Engineer: The target is a Sphingomonas Rho termination factor N-terminal domain-containing protein: MKKIYLIGAAMVGTKLRYPSDGVIETSPEQADDLVKAGLARVDDLDSLKVDELRAIALAESVSVGPAVLKDDLIAAIRARRQNKA

The starting design is a 94-residue minibinder: SRKKRIVREIQKVLAQMIKKVRADKKSSAKEKKAKITRVEQIGEPADYFGSIGPSAQRILIKAMLEKAAALGEKYPELEKLSLKLLKVARKLEN

This is the structural model for those sequences.
Amino acid sequence: MKKIYLIGAAMVGTKLRYPSDGVIETSPEQADDLVKAGLARVDDLDSLKVDELRAIALAESVSVGPAVLKDDLIAAIRARRQNKA
Amino acid sequence: SRKKRIVREIQKVLAQMIKKVRADKKSSAKEKKAKITRVEQIGEPADYFGSIGPSAQRILIKAMLEKAAALGEKYPELEKLSLKLLKVARKLEN
Repeated sequence: MKKIYLIGAAMVGTKLRYPSDGVIETSPEQADDLVKAGLARVDDLDSLKVDELRAIALAESVSVGPAVLKDDLIAAIRARRQNKA
Repeated sequence: SRKKRIVREIQKVLAQMIKKVRADKKSSAKEKKAKITRVEQIGEPADYFGSIGPSAQRILIKAMLEKAAALGEKYPELEKLSLKLLKVARKLEN
């Protein structure tokens, strides 16, 4: 299973899904197809270092405090992606 | 250093964009503020380059390139400067 987030509305399996659905887990093959089509991006936040997560937060305009835990940083980025799209 | 020179070149292009937006007599103050805010958001990651590691730098470079391309698509009057910005910023990928 691979984690993705949608850029716009897309068929995932037999169901129409939306960016507001948040993180979607699907087969690696389907994830690759959606990413190649420009409809999704990979969510690899759980595997990233704190400085990489802070770079993503800055790039995606997510405001975070200096003392937040890694899990809080991940949750903030995911919440922004879910609401911004 | 090479990356430091490229970052300064990026900042010069961003300053040219802001100057052009401010000089445009056809835009309202509200429109100018919106354009300047977008331009400043592109440059914000450059302030952090010296304090982060290479993998974080690559994330910020990718974001900068995406925002620069989007800027030129949204504001045709900035298209030529956004293309110049993309050229310079792509040097950071090497």

Where do they meet?

Analyst: Mainly along a helical stretch of the target, from acidic Asp51 and Glu52 to nonpolar Ala55, Ile56, Leu58 and Ala59. The binder covers it with its second and third helices. Every structure and binding effect here is computed, not measured.

Engineer: Is the first step, P45S/Y48F, expected to increase affinity?

Analyst: Yes, an increase is expected, making this the best design so far. Binder Tyr48 rested against target Leu58; Phe48, lacking the hydroxyl, also reaches target Arg54, and binder Ile52 now meets target Asp51. Ser45, like the proline, only grazes Leu58. The ring may settle better, or serine may relax the helix; their contributions can't be separated.

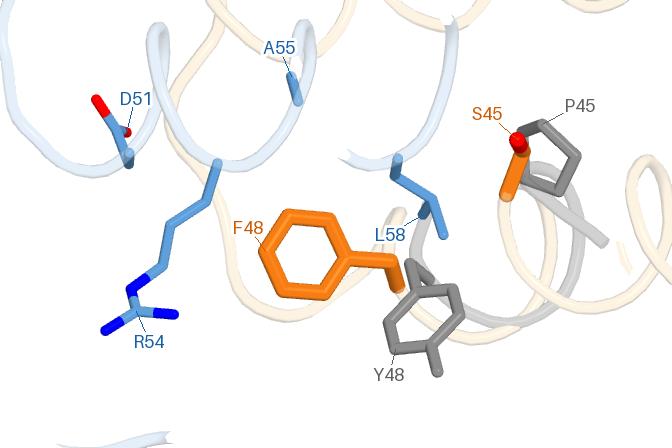
Y48F and P45S near target Asp51, Arg54, Ala55 and Leu58, with old side chains gray, new ones orange and target residues blue. These views use one predicted model apiece and draw its polar contacts as dashes; a bond that most other predictions lack is treated as absent in the text.

Engineer: Does Q41S/S55T/A56K leave binding intact?

Analyst: No, predicted binding is badly impaired, with no reliable pose. Binder Ser55 had a hydrogen bond to target Glu52, Ala56 nestled against target Asp51 and Glu52, and Gln41 skimmed target Ser61. Lysine suits those acids in charge, but may not fit the alanine's space.

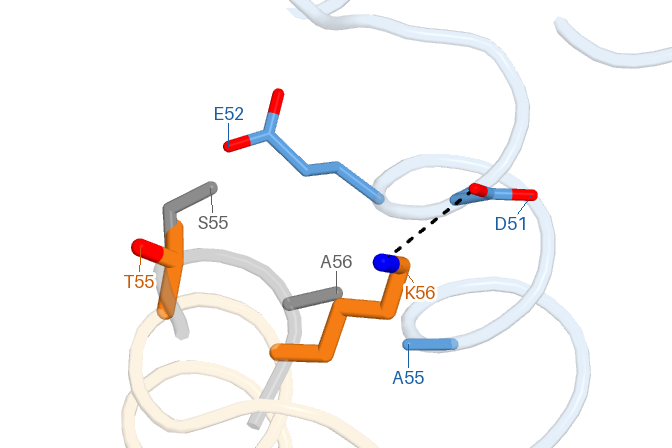
A56K and S55T beside target Asp51, Glu52 and Ala55.

Engineer: How does G50V/P54E/I59P compare with the best design so far?

Analyst: It falls far short in predicted affinity and finds no dependable placement. Binder Gly50 and Pro54 had no stable target contacts, but Ile59 lay across target Glu52, Ala55 and Ile56. Proline there plausibly sacrifices that packing and distorts the third helix.

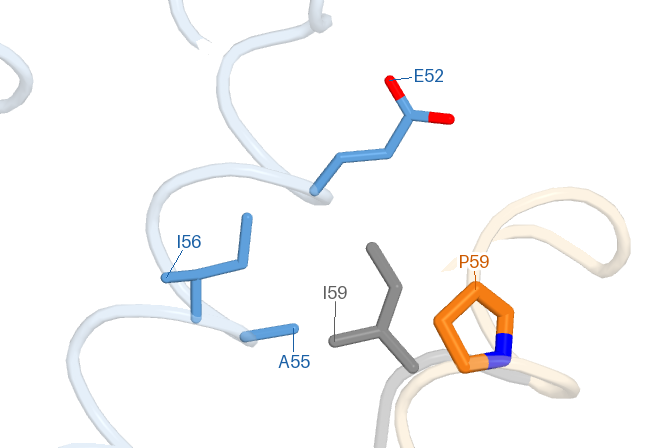
I59P laid onto the earlier pose, near target Glu52, Ala55 and Ile56.

Engineer: What's the verdict on F48M/S55T/I59V?

Analyst: Unfavourable, with much weaker predicted binding and an uncertain pose. Methionine replaces the binder's flat ring against target Arg54 and Leu58, valine shortens binder Ile59, and threonine adds a branch beside target Glu52. All look conservative, so shape may matter as much as chemical class.

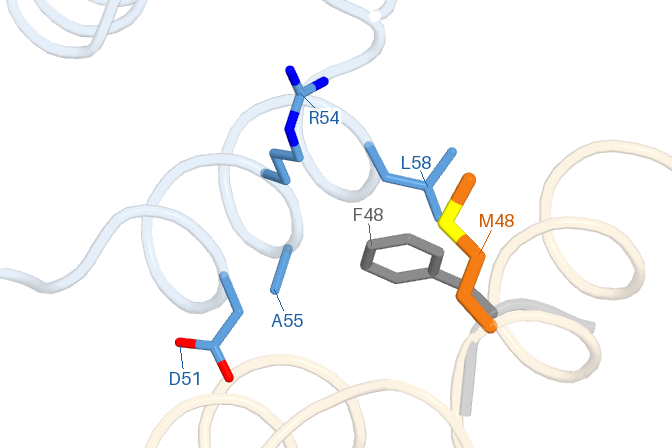
F48M laid onto the earlier pose, near target Asp51, Arg54, Ala55 and Leu58.

Engineer: Rate S45V/A56H: helps, hurts, or neutral?

Analyst: It is predicted to hurt greatly, and no clear binding mode emerges. Binder Ser45 hardly reached target Leu58, so I suspect histidine, whose ring needs far more room against target Asp51 and Glu52 than Ala56 did.

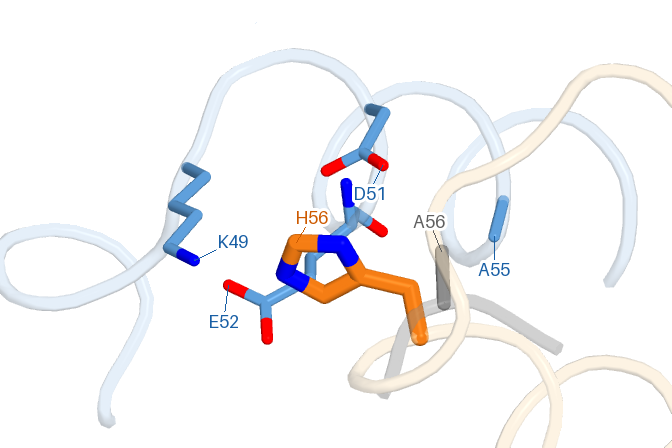
A56H laid onto the earlier pose, near target Lys49, Asp51, Glu52 and Ala55.

Engineer: Does S55A/A63P hold the target more firmly than the best design so far?

Analyst: No, far less firmly in the prediction, which settles on no pose. Ala55 on the binder cannot keep serine's hydrogen bond to target Glu52. Proline may be the greater problem, interrupting the helix just where binder Ala63 met target Ala59.

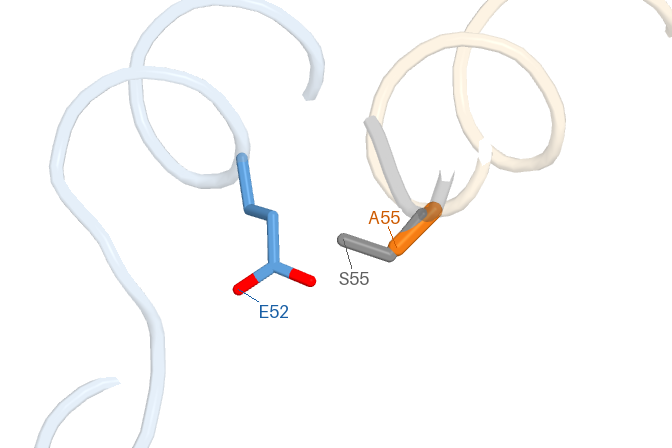
S55A beside target Glu52.

Engineer: Should G53D/A56M/K67T raise affinity?

Analyst: No; a large decrease is expected, with the pose in doubt. Binder Gly53 had a backbone hydrogen bond to target Asp51, which an aspartate could repel. Methionine again enlarges binder position 56, and threonine is probably too short to copy Lys67's hydrogen bond to the backbone of target Ala59.

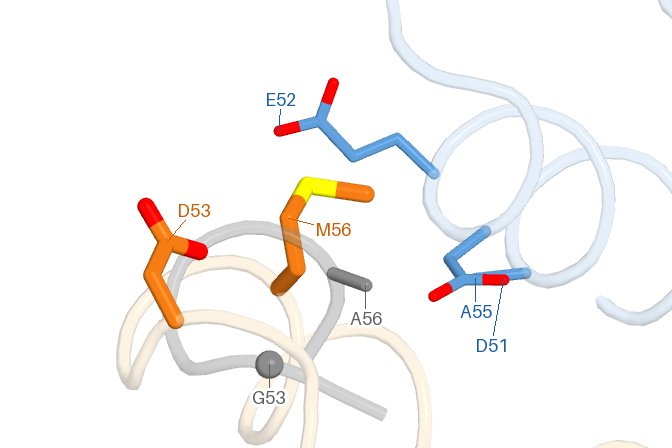
A56M and G53D near target Asp51, Glu52 and Ala55.

Engineer: Does binding survive F48Y/K67L?

Analyst: It is predicted to weaken, and the placement becomes unreliable. Restoring tyrosine may undo the binder ring's contact with target Arg54. But the starting design docked with Tyr48, which casts suspicion on Leu67: its side chain cannot hydrogen-bond to target Ala59.

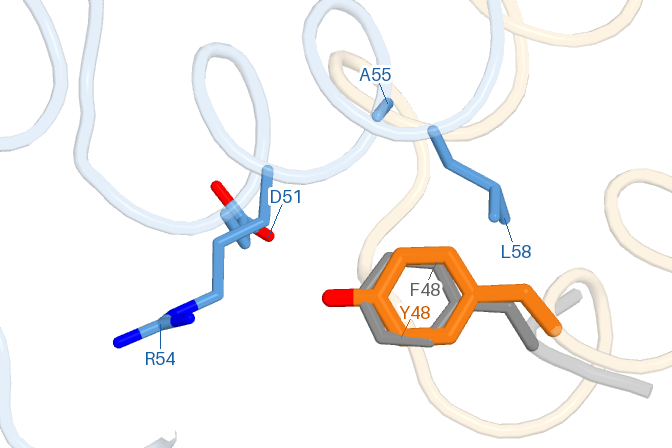
F48Y near target Asp51, Arg54, Ala55 and Leu58.

Engineer: Where does F48E/I52N/L60W stand against the best design so far?

Analyst: Far below it in computed affinity, without a trustworthy pose. Glutamate puts charge where the binder's ring covered target Leu58, and asparagine replaces Ile52 against target Asp51. Tryptophan may overfill the space binder Leu60 occupied against target Ala55 and Leu58. Any of these could contribute.

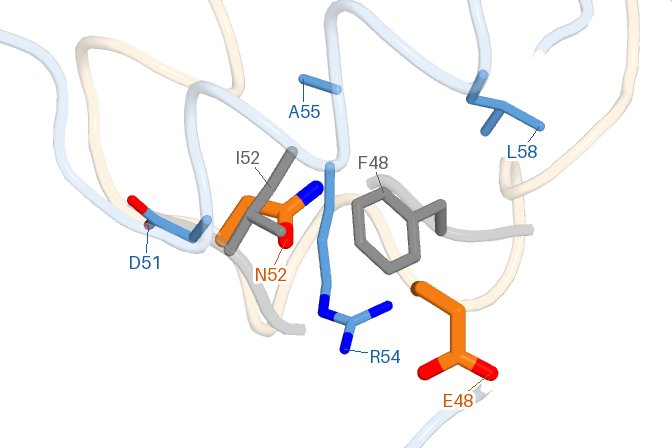
F48E and I52N laid onto the earlier pose, near target Asp51, Arg54, Ala55 and Leu58.

Engineer: And the verdict on Q41R/F48Y/K67P?

Analyst: Very unfavourable: predicted binding drops and the pose is unresolved. Binder Gln41 was peripheral, and Tyr48 is the starting residue. Proline is the likeliest cause, removing binder Lys67's link to target Ala59 and straining the helix.

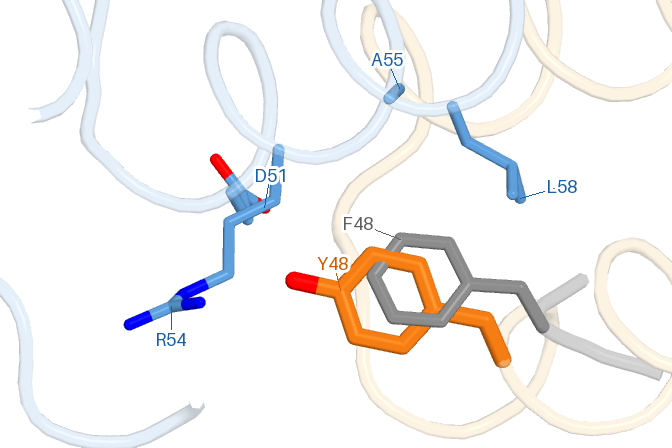
The F48Y substitution beside target Asp51, Arg54, Ala55 and Leu58.

Engineer: Does I59K/L60F help, hurt, or do neither?

Analyst: It hurts severely in the model, leaving no convincing complex. Binder Ile59 and Leu60 together covered target Ala55, Ile56 and Leu58. Lysine might reach target Glu52, but brings charge onto that nonpolar patch, while phenylalanine may be too broad.

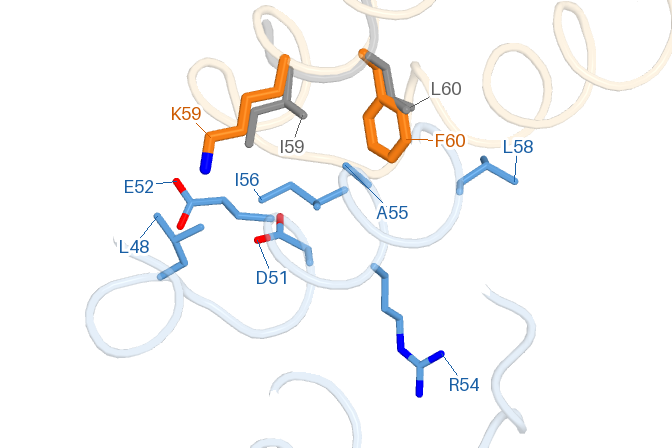
I59K and L60F laid onto the earlier pose, near target Leu48, Asp51, Glu52, Arg54, Ala55, Ile56 and Leu58.

Engineer: Is the target bound more firmly with Q41S/E44Q?

Analyst: No, about as firmly by prediction, so the best design so far stays. Binder Ser41 loses glutamine's faint touch on target Ser61, and Gln44 brushes target Leu58 as glutamate did. These edge positions seem to contribute little, which also makes Q41S an unlikely cause of the second step's loss.

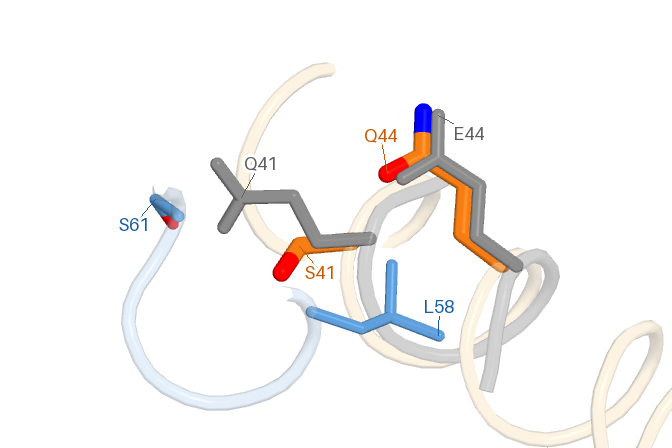
E44Q and Q41S near target Leu58 and Ser61.

Engineer: Is higher affinity expected from A56D/A63V?

Analyst: No; a steep fall is expected, with no assured placement. Aspartate at binder position 56 would face two like charges, target Asp51 and Glu52. Valine adds bulk where binder Ala63 sat close to target Ala59. Repulsion and crowding are both plausible.

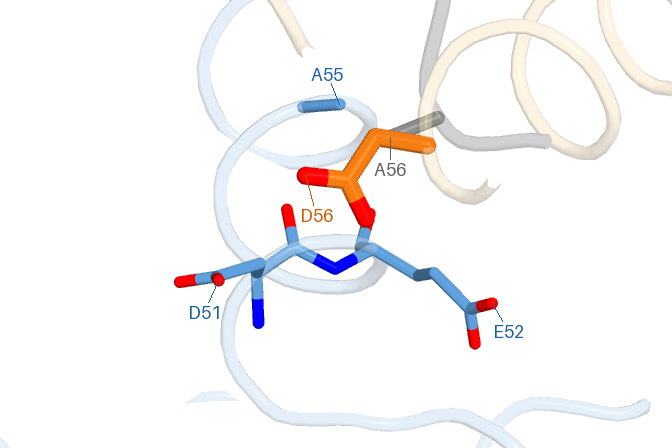
A56D near target Asp51, Glu52 and Ala55.

Engineer: Does E44L/S45M/I59D preserve binding?

Analyst: No, modelled binding suffers heavily and the pose is indeterminate. Binder Glu44 and Ser45 only skirted target Leu58. Aspartate at 59 seems more damaging, exchanging the binder's nonpolar cover over target Ala55 and Ile56 for a negative charge beside Glu52.

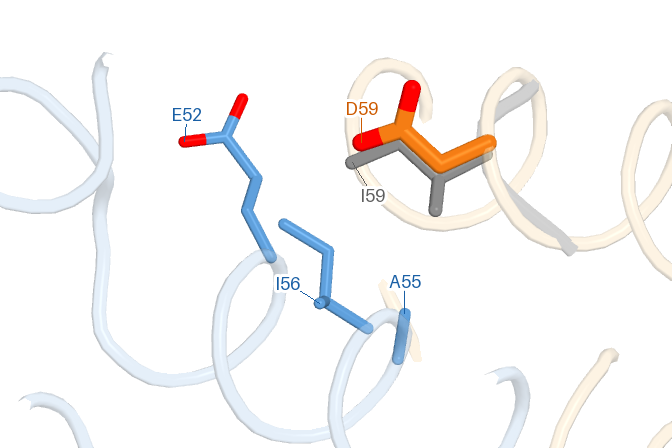
I59D laid onto the earlier pose, near target Glu52, Ala55 and Ile56.

Engineer: How does K4R/E44D/S55K measure up?

Analyst: It outperforms the best design so far in predicted affinity and takes its place. Binder Lys55 gives up serine's hydrogen bond but still lies against target Glu52, so that bond appears dispensable. Arg4, like the lysine before it, has no stable target contact, and Asp44 still just brushes target Leu58. Positive charge near the acid could explain the gain, though no salt bridge appears and the substitution isn't isolated.

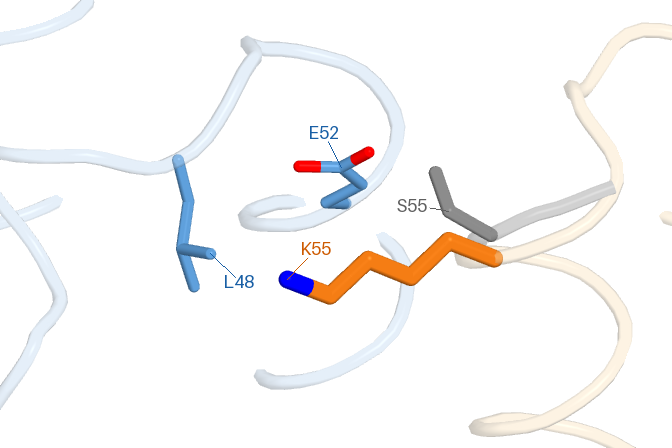
S55K near target Leu48 and Glu52.

Engineer: What's the verdict on E40N/I52T?

Analyst: Favourable: predicted binding improves greatly, and both substitutions carry forward. Binder Thr52 touches target Asp51 more lightly than isoleucine did, while Phe48 now extends to Asp51. Binder position 40 has no lasting contact before or after. The smaller threonine may make room for the ring, and losing a negative charge may suit this acidic site, but the contacts don't fully explain so large a gain.

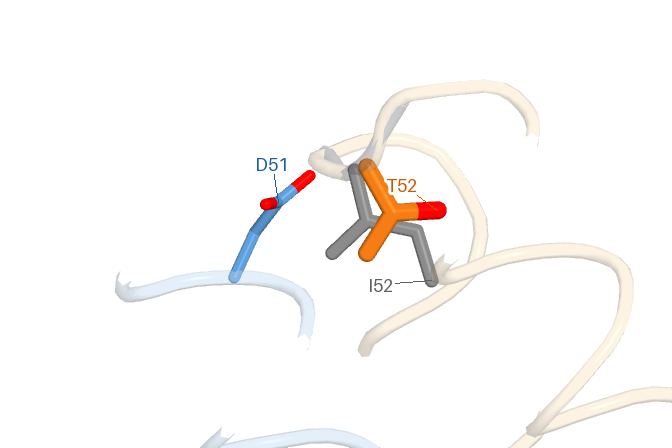
I52T beside target Asp51.

Engineer: Which design is best overall?

Analyst: The one combining K4R/E40N/E44D/P45S/Y48F/I52T/S55K. It has a confidently modelled interface and far better predicted binding than the start.

Its sequence is: SRKRRIVREIQKVLAQMIKKVRADKKSSAKEKKAKITRVNQIGDSADFFGSTGPKAQRILIKAMLEKAAALGEKYPELEKLSLKLLKVARKLEN

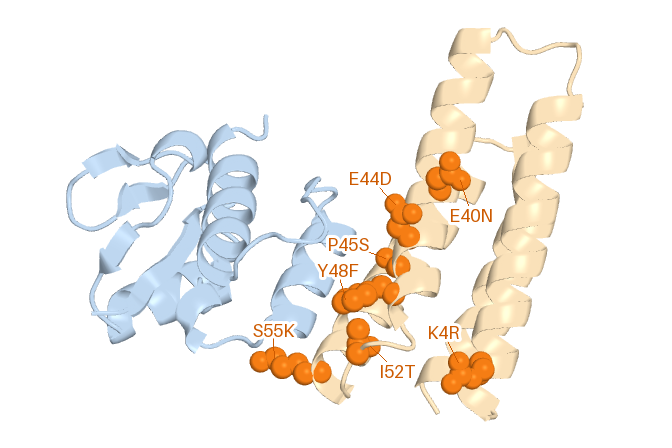
The final complex, with the target pale blue, the binder pale orange and side chains that differ from the start as orange spheres.

Engineer: So what does this target want from a binder?

Analyst: The predictions favor a nonpolar centre: binder Phe48 over target Asp51, Arg54 and Leu58, with Ile59 and Leu60 covering target Ala55, Ile56 and Leu58. They favor small residues at close approaches: binder Gly53, whose backbone bonds to Asp51, Ala56 against the two acids, and Ala63 against target Ala59. At the ends, they favor binder Lys55 beside Glu52, Thr52 beside Asp51, and Lys67 hydrogen-bonding to the backbone of target Leu58 and Ala59. Binder positions 41 and 44 look tolerant of polar replacements.

Because substitutions come in groups, individual preferences remain inferences. The predictions argue against new prolines within the third helix, larger residues at 56, 60 or 63, charge in the nonpolar centre, and acids facing target Asp51 and Glu52.